Q: A phenylalanine sits among the acidic residues of a helix at this site on a chemotaxis protein from Erysipelotrichaceae. What suits such a surface?

The target, possibly a single domain: MATITTNKTKQVVMRNRIDVDGVPCKFQEYTINSDDPAKFNKSEWEADEAAKQLYKENRVAIRTAEAEFEDEVFALSEAMEAEKRRS

The starting antibody Fv: VH: EVQLVESGGGLVQPGGSLRLSCAASGFTLEDFEMHWVRQAPGKGLEWVASIEVDDDYESYADSVKGRFTISADTSKNTAYLQMNSLRAEDTAVYYCARQPPRDKISDDEDSGDYWGQGTLVTVSS VL: DIQMTQSPSSLSASVGDRVTITCRASQSISYHFAWYQQKPGSAPSLLIYSVRNLASGVPSRFSGSRSGTDFTLTISSLQPEDFATYYCQQTDVLDIWTFGQGTKVEIK

A model of the two together, with the target as the first chain:
Amino acid sequence: MATITTNKTKQVVMRNRIDVDGVPCKFQEYTINSDDPAKFNKSEWEADEAAKQLYKENRVAIRTAEAEFEDEVFALSEAMEAEKRRS
Amino acid sequence: EVQLVESGGGLVQPGGSLRLSCAASGFTLEDFEMHWVRQAPGKGLEWVASIEVDDDYESYADSVKGRFTISADTSKNTAYLQMNSLRAEDTAVYYCARQPPRDKISDDEDSGDYWGQGTLVTVSS
Amino acid sequence: DIQMTQSPSSLSASVGDRVTITCRASQSISYHFAWYQQKPGSAPSLLIYSVRNLASGVPSRFSGSRSGTDFTLTISSLQPEDFATYYCQQTDVLDIWTFGQGTKVEIK
């Protein structure tokens, strides 16, 4: 008699757009996989070439917003890892 | 492979100056944050300064502000620490270290934390 | 002005022991947190980044966790090559690094 097992996974993508005075400047994207939630992939990019200068002019504020989003990503990663352990 | 080699340490009198160099190989300096960290004999690690080379953003520990200047020369793939008005408490092994810029993506081995082997600075009469 | 306070400052352990090192932040932090290992005569090397992720080449006996402002490094079964000094480190949005005082792990 064969033993049948399954291995189900899911992927969560978290995205953020950071605007300066209503102008898009910086984007963040994180991908969390359920089979290894503690380790995730990261992408970031500027909206366009003009956004590079806008970033430099507002560096501290933009980096603070990036860090707040990263904390949300880390919190989800920790929650998913805790759920995996309980299963 | 990624290497960081510090040089320029030595013996100097209080009030003197030294320039430390951190020659990088195996990666392009402007893609990363570069840091200087020092360790006094028998003591722990103390962060000194950083530079985000691409946008030339510099940060300094309060203990060295106004006396030390971090810089980079991308044509030589080298970071520098200019140390002026040296004091006895600046005596330490100085390490340079690489960390990627916060706005760059890297999850390969080259985006990790890499340190040189250090250069000794002794400030003594 | 974030301070990172490590405990203990030193400990003695035998090969095979489970070792736990704690780092407490003086306030709530939300930025990158890492553990470093340093052997005598050598530069520090990255052990764990982003609270719990093992750096390349780091064995699975090492693990990291967070509870509030308390961060923990655990070595599940101490090996001879693990006798070293361990530092916690935090990075803020200004790219300022803050290190703990260090924990020396010695052979019993």

A: Every structure and binding outcome here is computed, not measured. Numbering is sequential along each chain. Binder residues are marked VH or VL, and unmarked residues are the target's.

Q: Say we engineer VH D55T/VL D95E into the binder. Gain, loss, or no real change?

A: No real change is predicted, so the starting design remains the incumbent, our best so far. VH T55 trades a salt bridge with R59 for contact with Y55, still touching K56. VL E95 preserves the charge and both bridges, to R59 and R63.

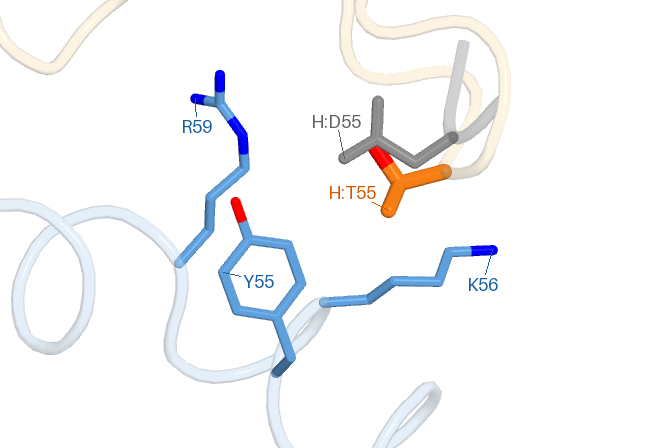
VH D55T, old side chain gray and new orange, with the target's Y55, K56 and R59 in blue. Dashes in these pictures mark polar contacts in a single prediction; the text goes by what most predictions agree on, which may be fewer bonds.

Q: What is the net effect of altering the incumbent with VH D108E/VL S30G?

A: A predicted gain in binding, and both swaps carry forward. VL S30 only grazes A67 and D71, whereas glycine's backbone hydrogen-bonds to D71, perhaps because it can approach closer. VH 108 has no lasting contact either way. Elsewhere, VH R102 gains bridges to E44 and E66.

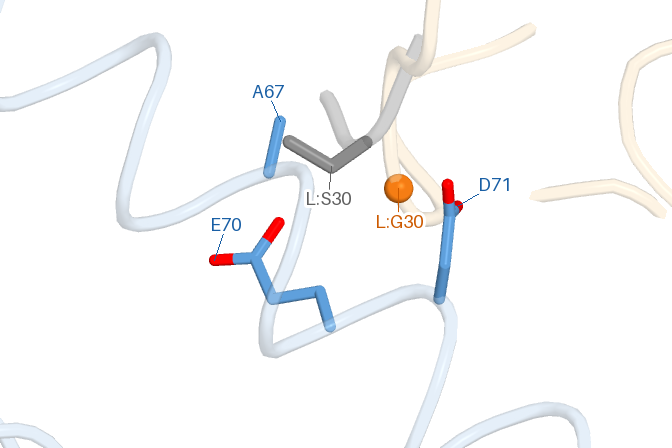
VL S30G near A67, E70 and D71, with the old binder overlaid on the new pose.

Q: Is binding diminished in the VH D103G/VL D92Y variant?

A: Yes, sharply, in the prediction. VH 103 loses its backbone hydrogen bond to K42, and VL 92 exchanges its R63 bridge for contact with A67. The binder shifts, and VH R102 loses its bridges to E44, E66 and E70, which may explain the drop's size.

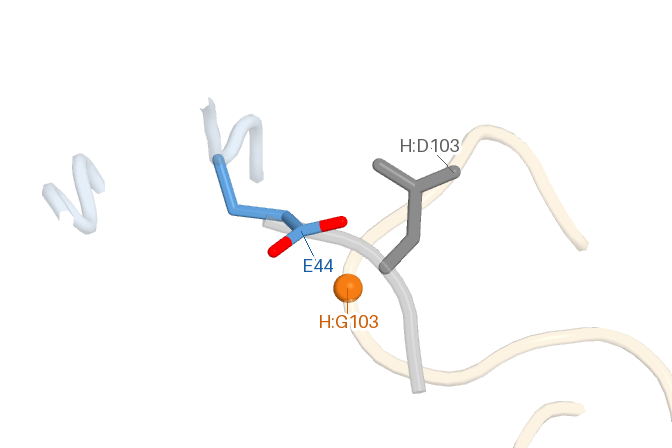
VH D103G near E44, with the old binder overlaid on the new pose.

Q: What's the verdict on VH E52D/VL D95E?

A: Unfavorable: weaker predicted binding. The shorter VH D52 loses the R59 bridge, while VL E95 still pairs with R59 and R63. Since the first trial tolerates VL D95E, suspicion falls on VH E52D.

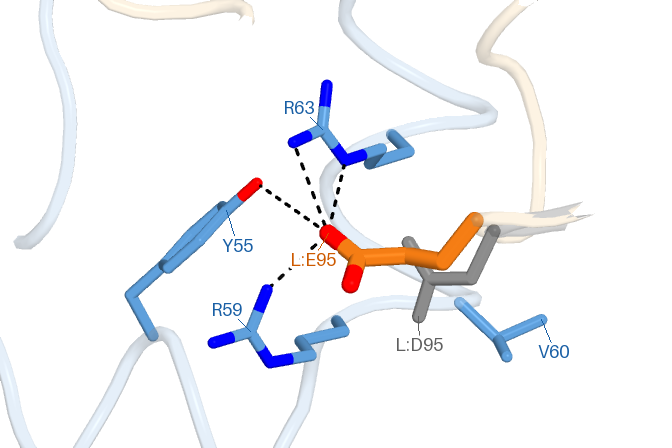
VL D95E with Y55, R59, V60 and R63.

Q: Does VH K104G/VL F33L/VL D92L leave binding unchanged?

A: No, modelled binding goes down. VH 104 loses its E46 bridge but keeps its backbone bond to E44. VL 92 replaces its R63 bridge with a backbone hydrogen bond and packing against R63 and A67. VL 33 stays off the target. This trial cannot separate the three effects.

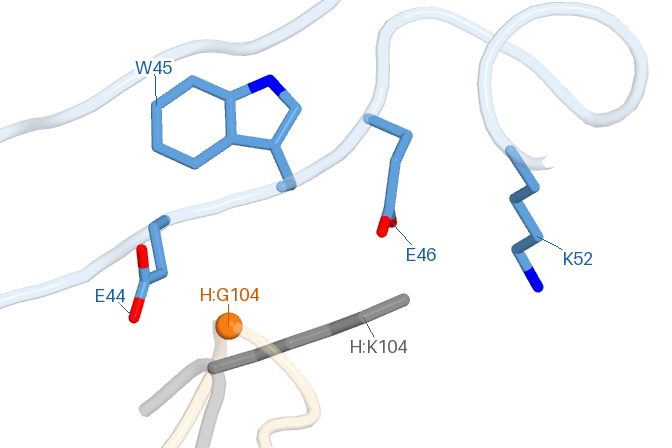
VH K104G with E44, W45, E46 and K52.

Q: Say we introduce VH E52Q/D55H/Y57E. Gain, loss, or neither?

A: A predicted loss. Neutral VH Q52 gives up the R59 bridge, and VH H55 loses a faint contact with K56. VH E57 bridges to R59, where the tyrosine lay against it, but that apparently fails to compensate.

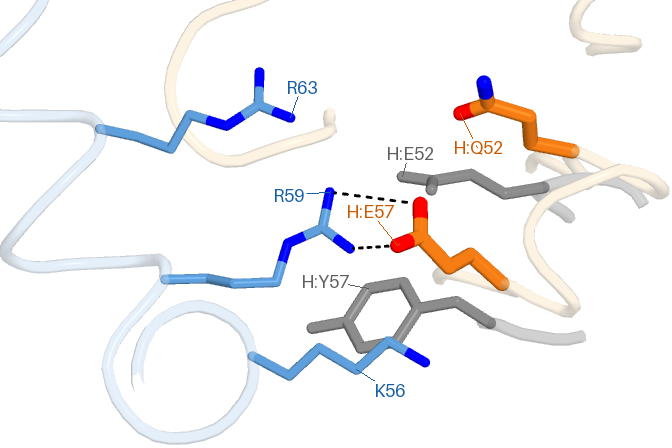
VH Y57E/E52Q with K56, R59 and R63.

Q: What is the net effect of VH E52N/VH D55A/VL S50Q?

A: A net loss in computed binding. Again a neutral amide at VH 52 forfeits the R59 bridge, a plausible cost. VH A55 no longer brushes K56, and VL 50 only skims F74 with either side chain.

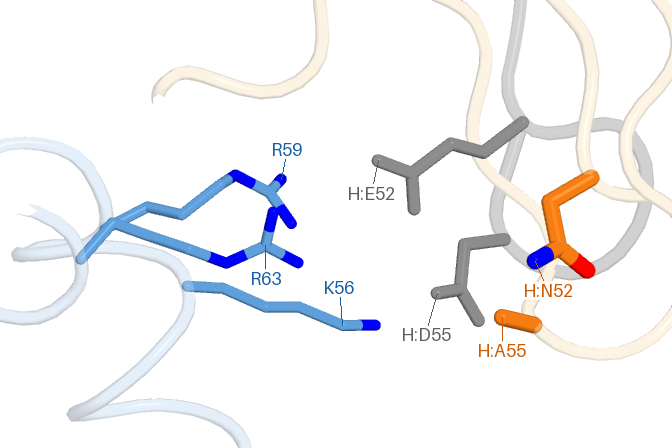
VH E52N/D55A with K56, R59 and R63.

Q: Is binding diminished with VH R102K/VL D95G?

A: Yes, it is predicted to be. The broad guanidinium of VH R102 bridges E44, E66 and E70, while lysine, despite its equal charge, only grazes E44 and R63. VL G95 loses the bridges to R59 and R63, so either swap could be responsible.

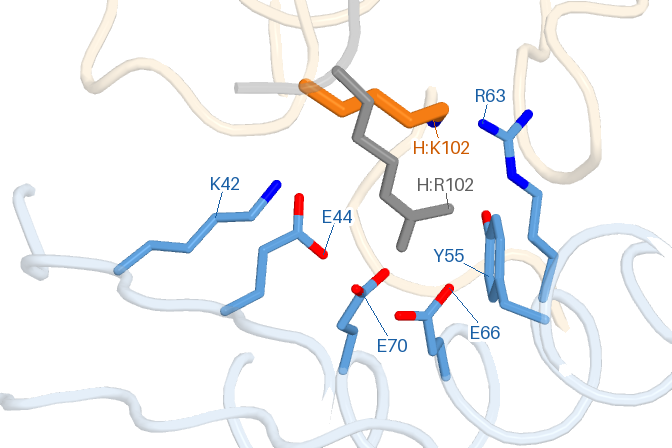
VH R102K among K42, E44, R63, E66 and E70.

Q: What's the verdict on VH I105P/VL Y31L?

A: Favorable: stronger predicted binding, and a new incumbent. VL Y31 hydrogen-bonds to Y30 and K42. Leucine drops those bonds, keeps the packing against Y30, E70 and F74, and adds F40 plus a backbone bond to E70. This aromatic patch may prefer a compact hydrophobe. VH P105 loses a slight K42 contact but could help by stiffening CDR-H3.

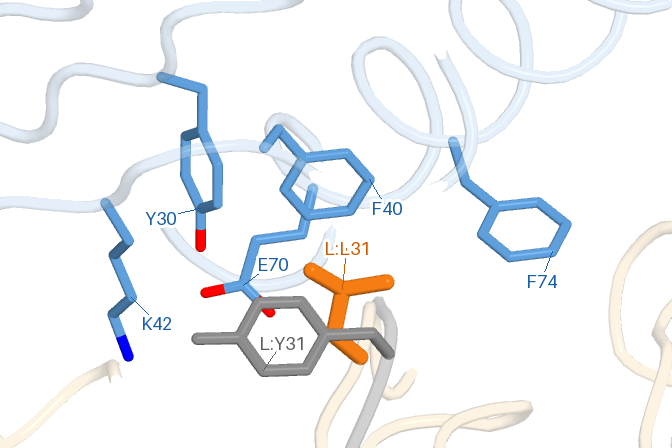
VL Y31L with Y30, F40, K42, E70 and F74.

Q: Does VH E52D/VL R52I leave binding unchanged?

A: No, expected binding falls. In CDR-L2, VL R52 bridges E81, hydrogen-bonds to S77 and the A38 backbone, and rests against F74. Isoleucine has no polar tip and merely brushes A38. VH D52 keeps the R59 bridge this time, so the visible damage lies in VL.

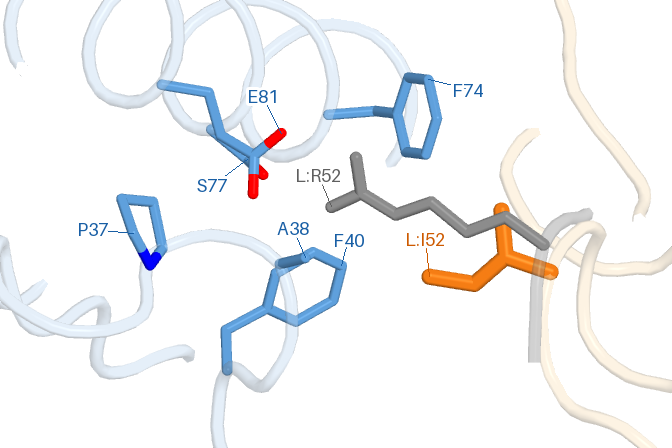
VL R52I with A38, F74, S77 and E81.

Q: Say we build in VL G30F/L31Y. Gain, loss, or no real change?

A: A large predicted loss. VL F30 lies against A67, E68 and D71 but loses glycine's backbone bond to D71, and VL S28 loses its D71 bond too. VL Y31 gives up Y30 and the backbone bond to E70. Added bulk seems to disturb the close fit of CDR-L1.

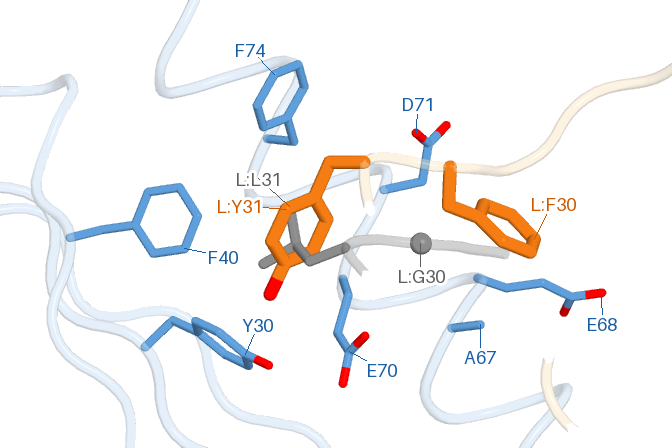
VL G30F/L31Y with Y30, F40, A67, E70, D71 and F74.

Q: What is the net effect of VH K104G/VL I29V/VL L94G?

A: A net gain in predicted binding, and all three join the incumbent. These positions hardly touch the target before or after, so their contacts don't explain it. Smaller side chains may let the loops settle: VH R102 gains a backbone bond to K42, and VL S28 bonds to the A67 backbone.

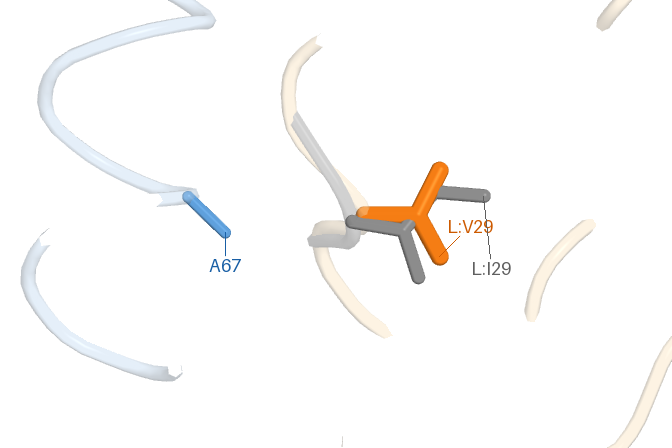
VL I29V beside A67.

Q: Is binding diminished in the VH E52D/VL F33L variant?

A: Yes, by prediction, though the contacts don't show why. VH 52 keeps its R59 bridge and VL 33 remains off the target. Both swaps appear in earlier losing trials, but neither appears alone.

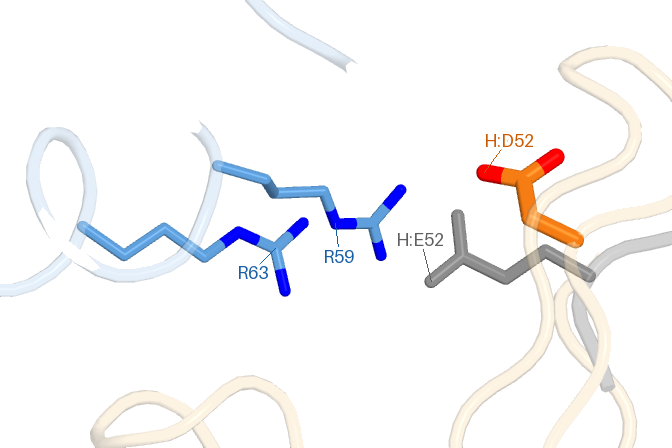
VH E52D with R59 and R63.

Q: What's the verdict on VL H32G/D92L?

A: Favorable: modelled binding strengthens, making this the incumbent. VL G32 gives up a hydrogen bond to E70. VL L92 loses the R63 bridge but stays against that residue, adding a backbone bond to it and contact with A67. VL D92L also appears in a losing trial, so its surroundings probably matter, perhaps including room left by the glycine.

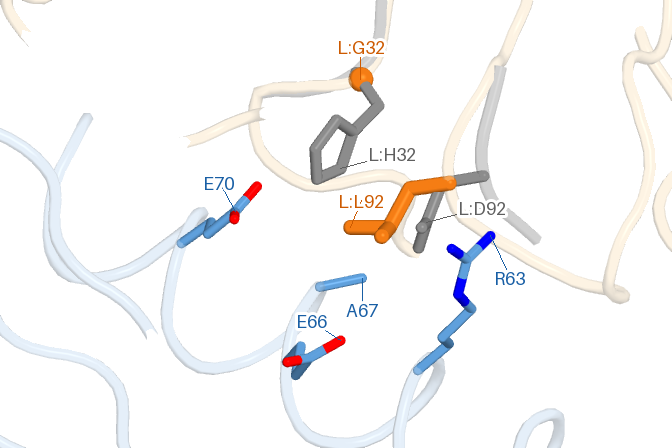
VL H32G/D92L with R63, E66, A67 and E70.

Q: Does VH P105Y/VL V29F leave binding unchanged?

A: No, predicted binding drops steeply. VH Y105 loses proline's faint K42 contact, and VL F29, like valine, only skims A67 and D71. Meanwhile VL S28 and VL L92 lose their hold on A67, suggesting that the extra bulk distorts the loops.

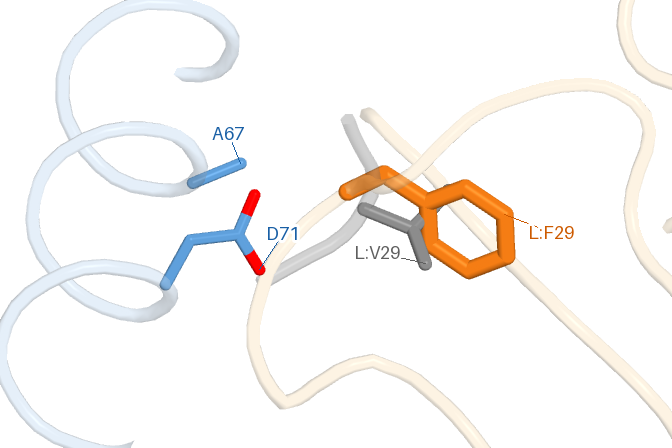
VL V29F with A67 and D71.

Q: Say we make VL L31Y/L92N. Gain, loss, or neither?

A: A computed loss. VL Y31 keeps leucine's contacts and even adds V73. VL N92 hydrogen-bonds to E70 but abandons R63 and A67, and VH R102 loses its E44 and E70 bridges. Those losses seem to outweigh the additions.

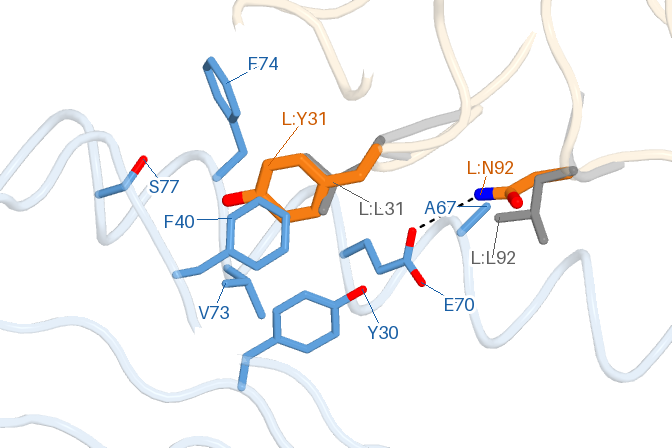
VL L31Y/L92N with Y30, F40, A67, E70, V73 and F74.

Q: What is the net effect of VH D103L/VL G94R?

A: A large net loss in predicted binding. VH L103 settles against K42, which aspartate only grazes, and VL R94 loses glycine's slight contact with V60. The harm may be indirect, since VH R102 loses its E44 bridge and VL S28 its bond to A67.

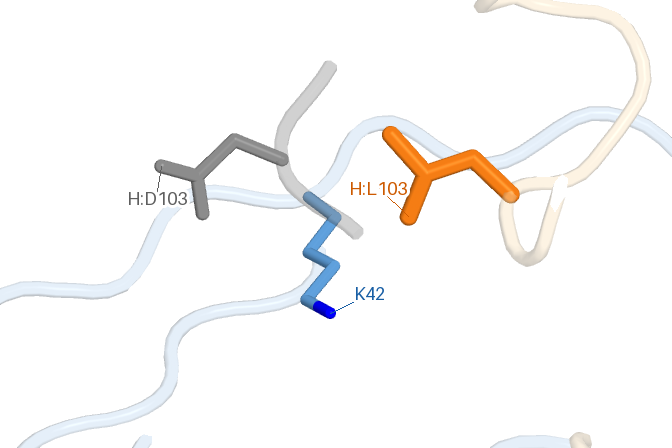
VH D103L near K42, with the old binder overlaid on the new pose.

Q: Is binding diminished with VH Y57W/VL G30D?

A: Yes, predicted binding is greatly diminished. VL D30 replaces the backbone bond to D71 with a nearby negative charge, which likely repels it. VH W57 touches R59 and V60 instead of K56 and R59. The binder moves, and VL S28 loses its bonds to A67 and D71.

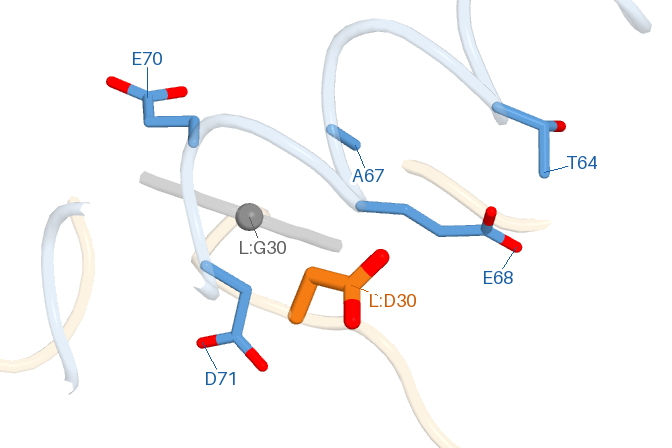
VL G30D with T64, A67, E68, E70 and D71.

Q: Which design comes out best overall?

A: The one carrying VH K104G/I105P/D108E and VL I29V/S30G/Y31L/H32G/D92L/L94G. It is predicted to bind far better than the start, with a confidently modelled interface.

Its sequence: VH: EVQLVESGGGLVQPGGSLRLSCAASGFTLEDFEMHWVRQAPGKGLEWVASIEVDDDYESYADSVKGRFTISADTSKNTAYLQMNSLRAEDTAVYYCARQPPRDGPSDEEDSGDYWGQGTLVTVSS VL: DIQMTQSPSSLSASVGDRVTITCRASQSVGLGFAWYQQKPGSAPSLLIYSVRNLASGVPSRFSGSRSGTDFTLTISSLQPEDFATYYCQQTLVGDIWTFGQGTKVEIK

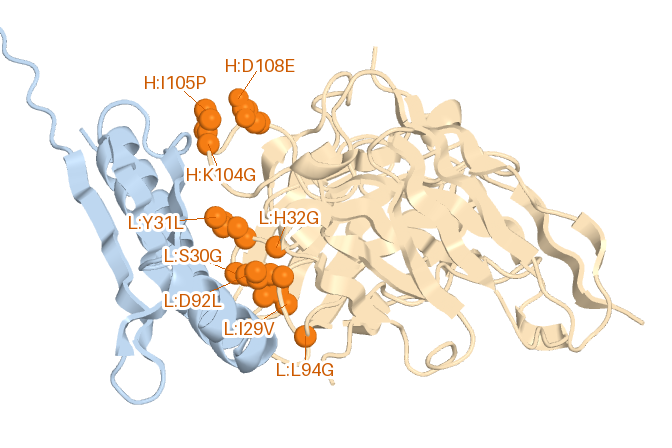
The final complex, target pale blue and binder pale orange, with side chains that differ from the start as orange spheres.

Q: So what does this target want from a binder?

A: The predictions favor matched charges around a snug hydrophobic contact. Arginine at VH 102 meets E44, E66 and E70, while arginines at VL 52 and framework VL 66 pair with E81 and D71, respectively, and both lean on F74. On the basic side, VH E33 meets R63 and VH E52 meets R59, with VH Y57 lying along K56 and R59.

They also favor leucine at VL 31 against Y30, F40 and F74, and leucine at VL 92 against R63 and A67 when accompanied by VL G32. Small VL S28 and VL G30 supply hydrogen bonds to D71.

They disfavor bulk at VL 29 and VL 30, an acid beside D71, shortening or neutralizing VH E52, and replacing VH R102, VH D103 or VL R52. Every trial combines swaps, so each single-position preference remains an inference.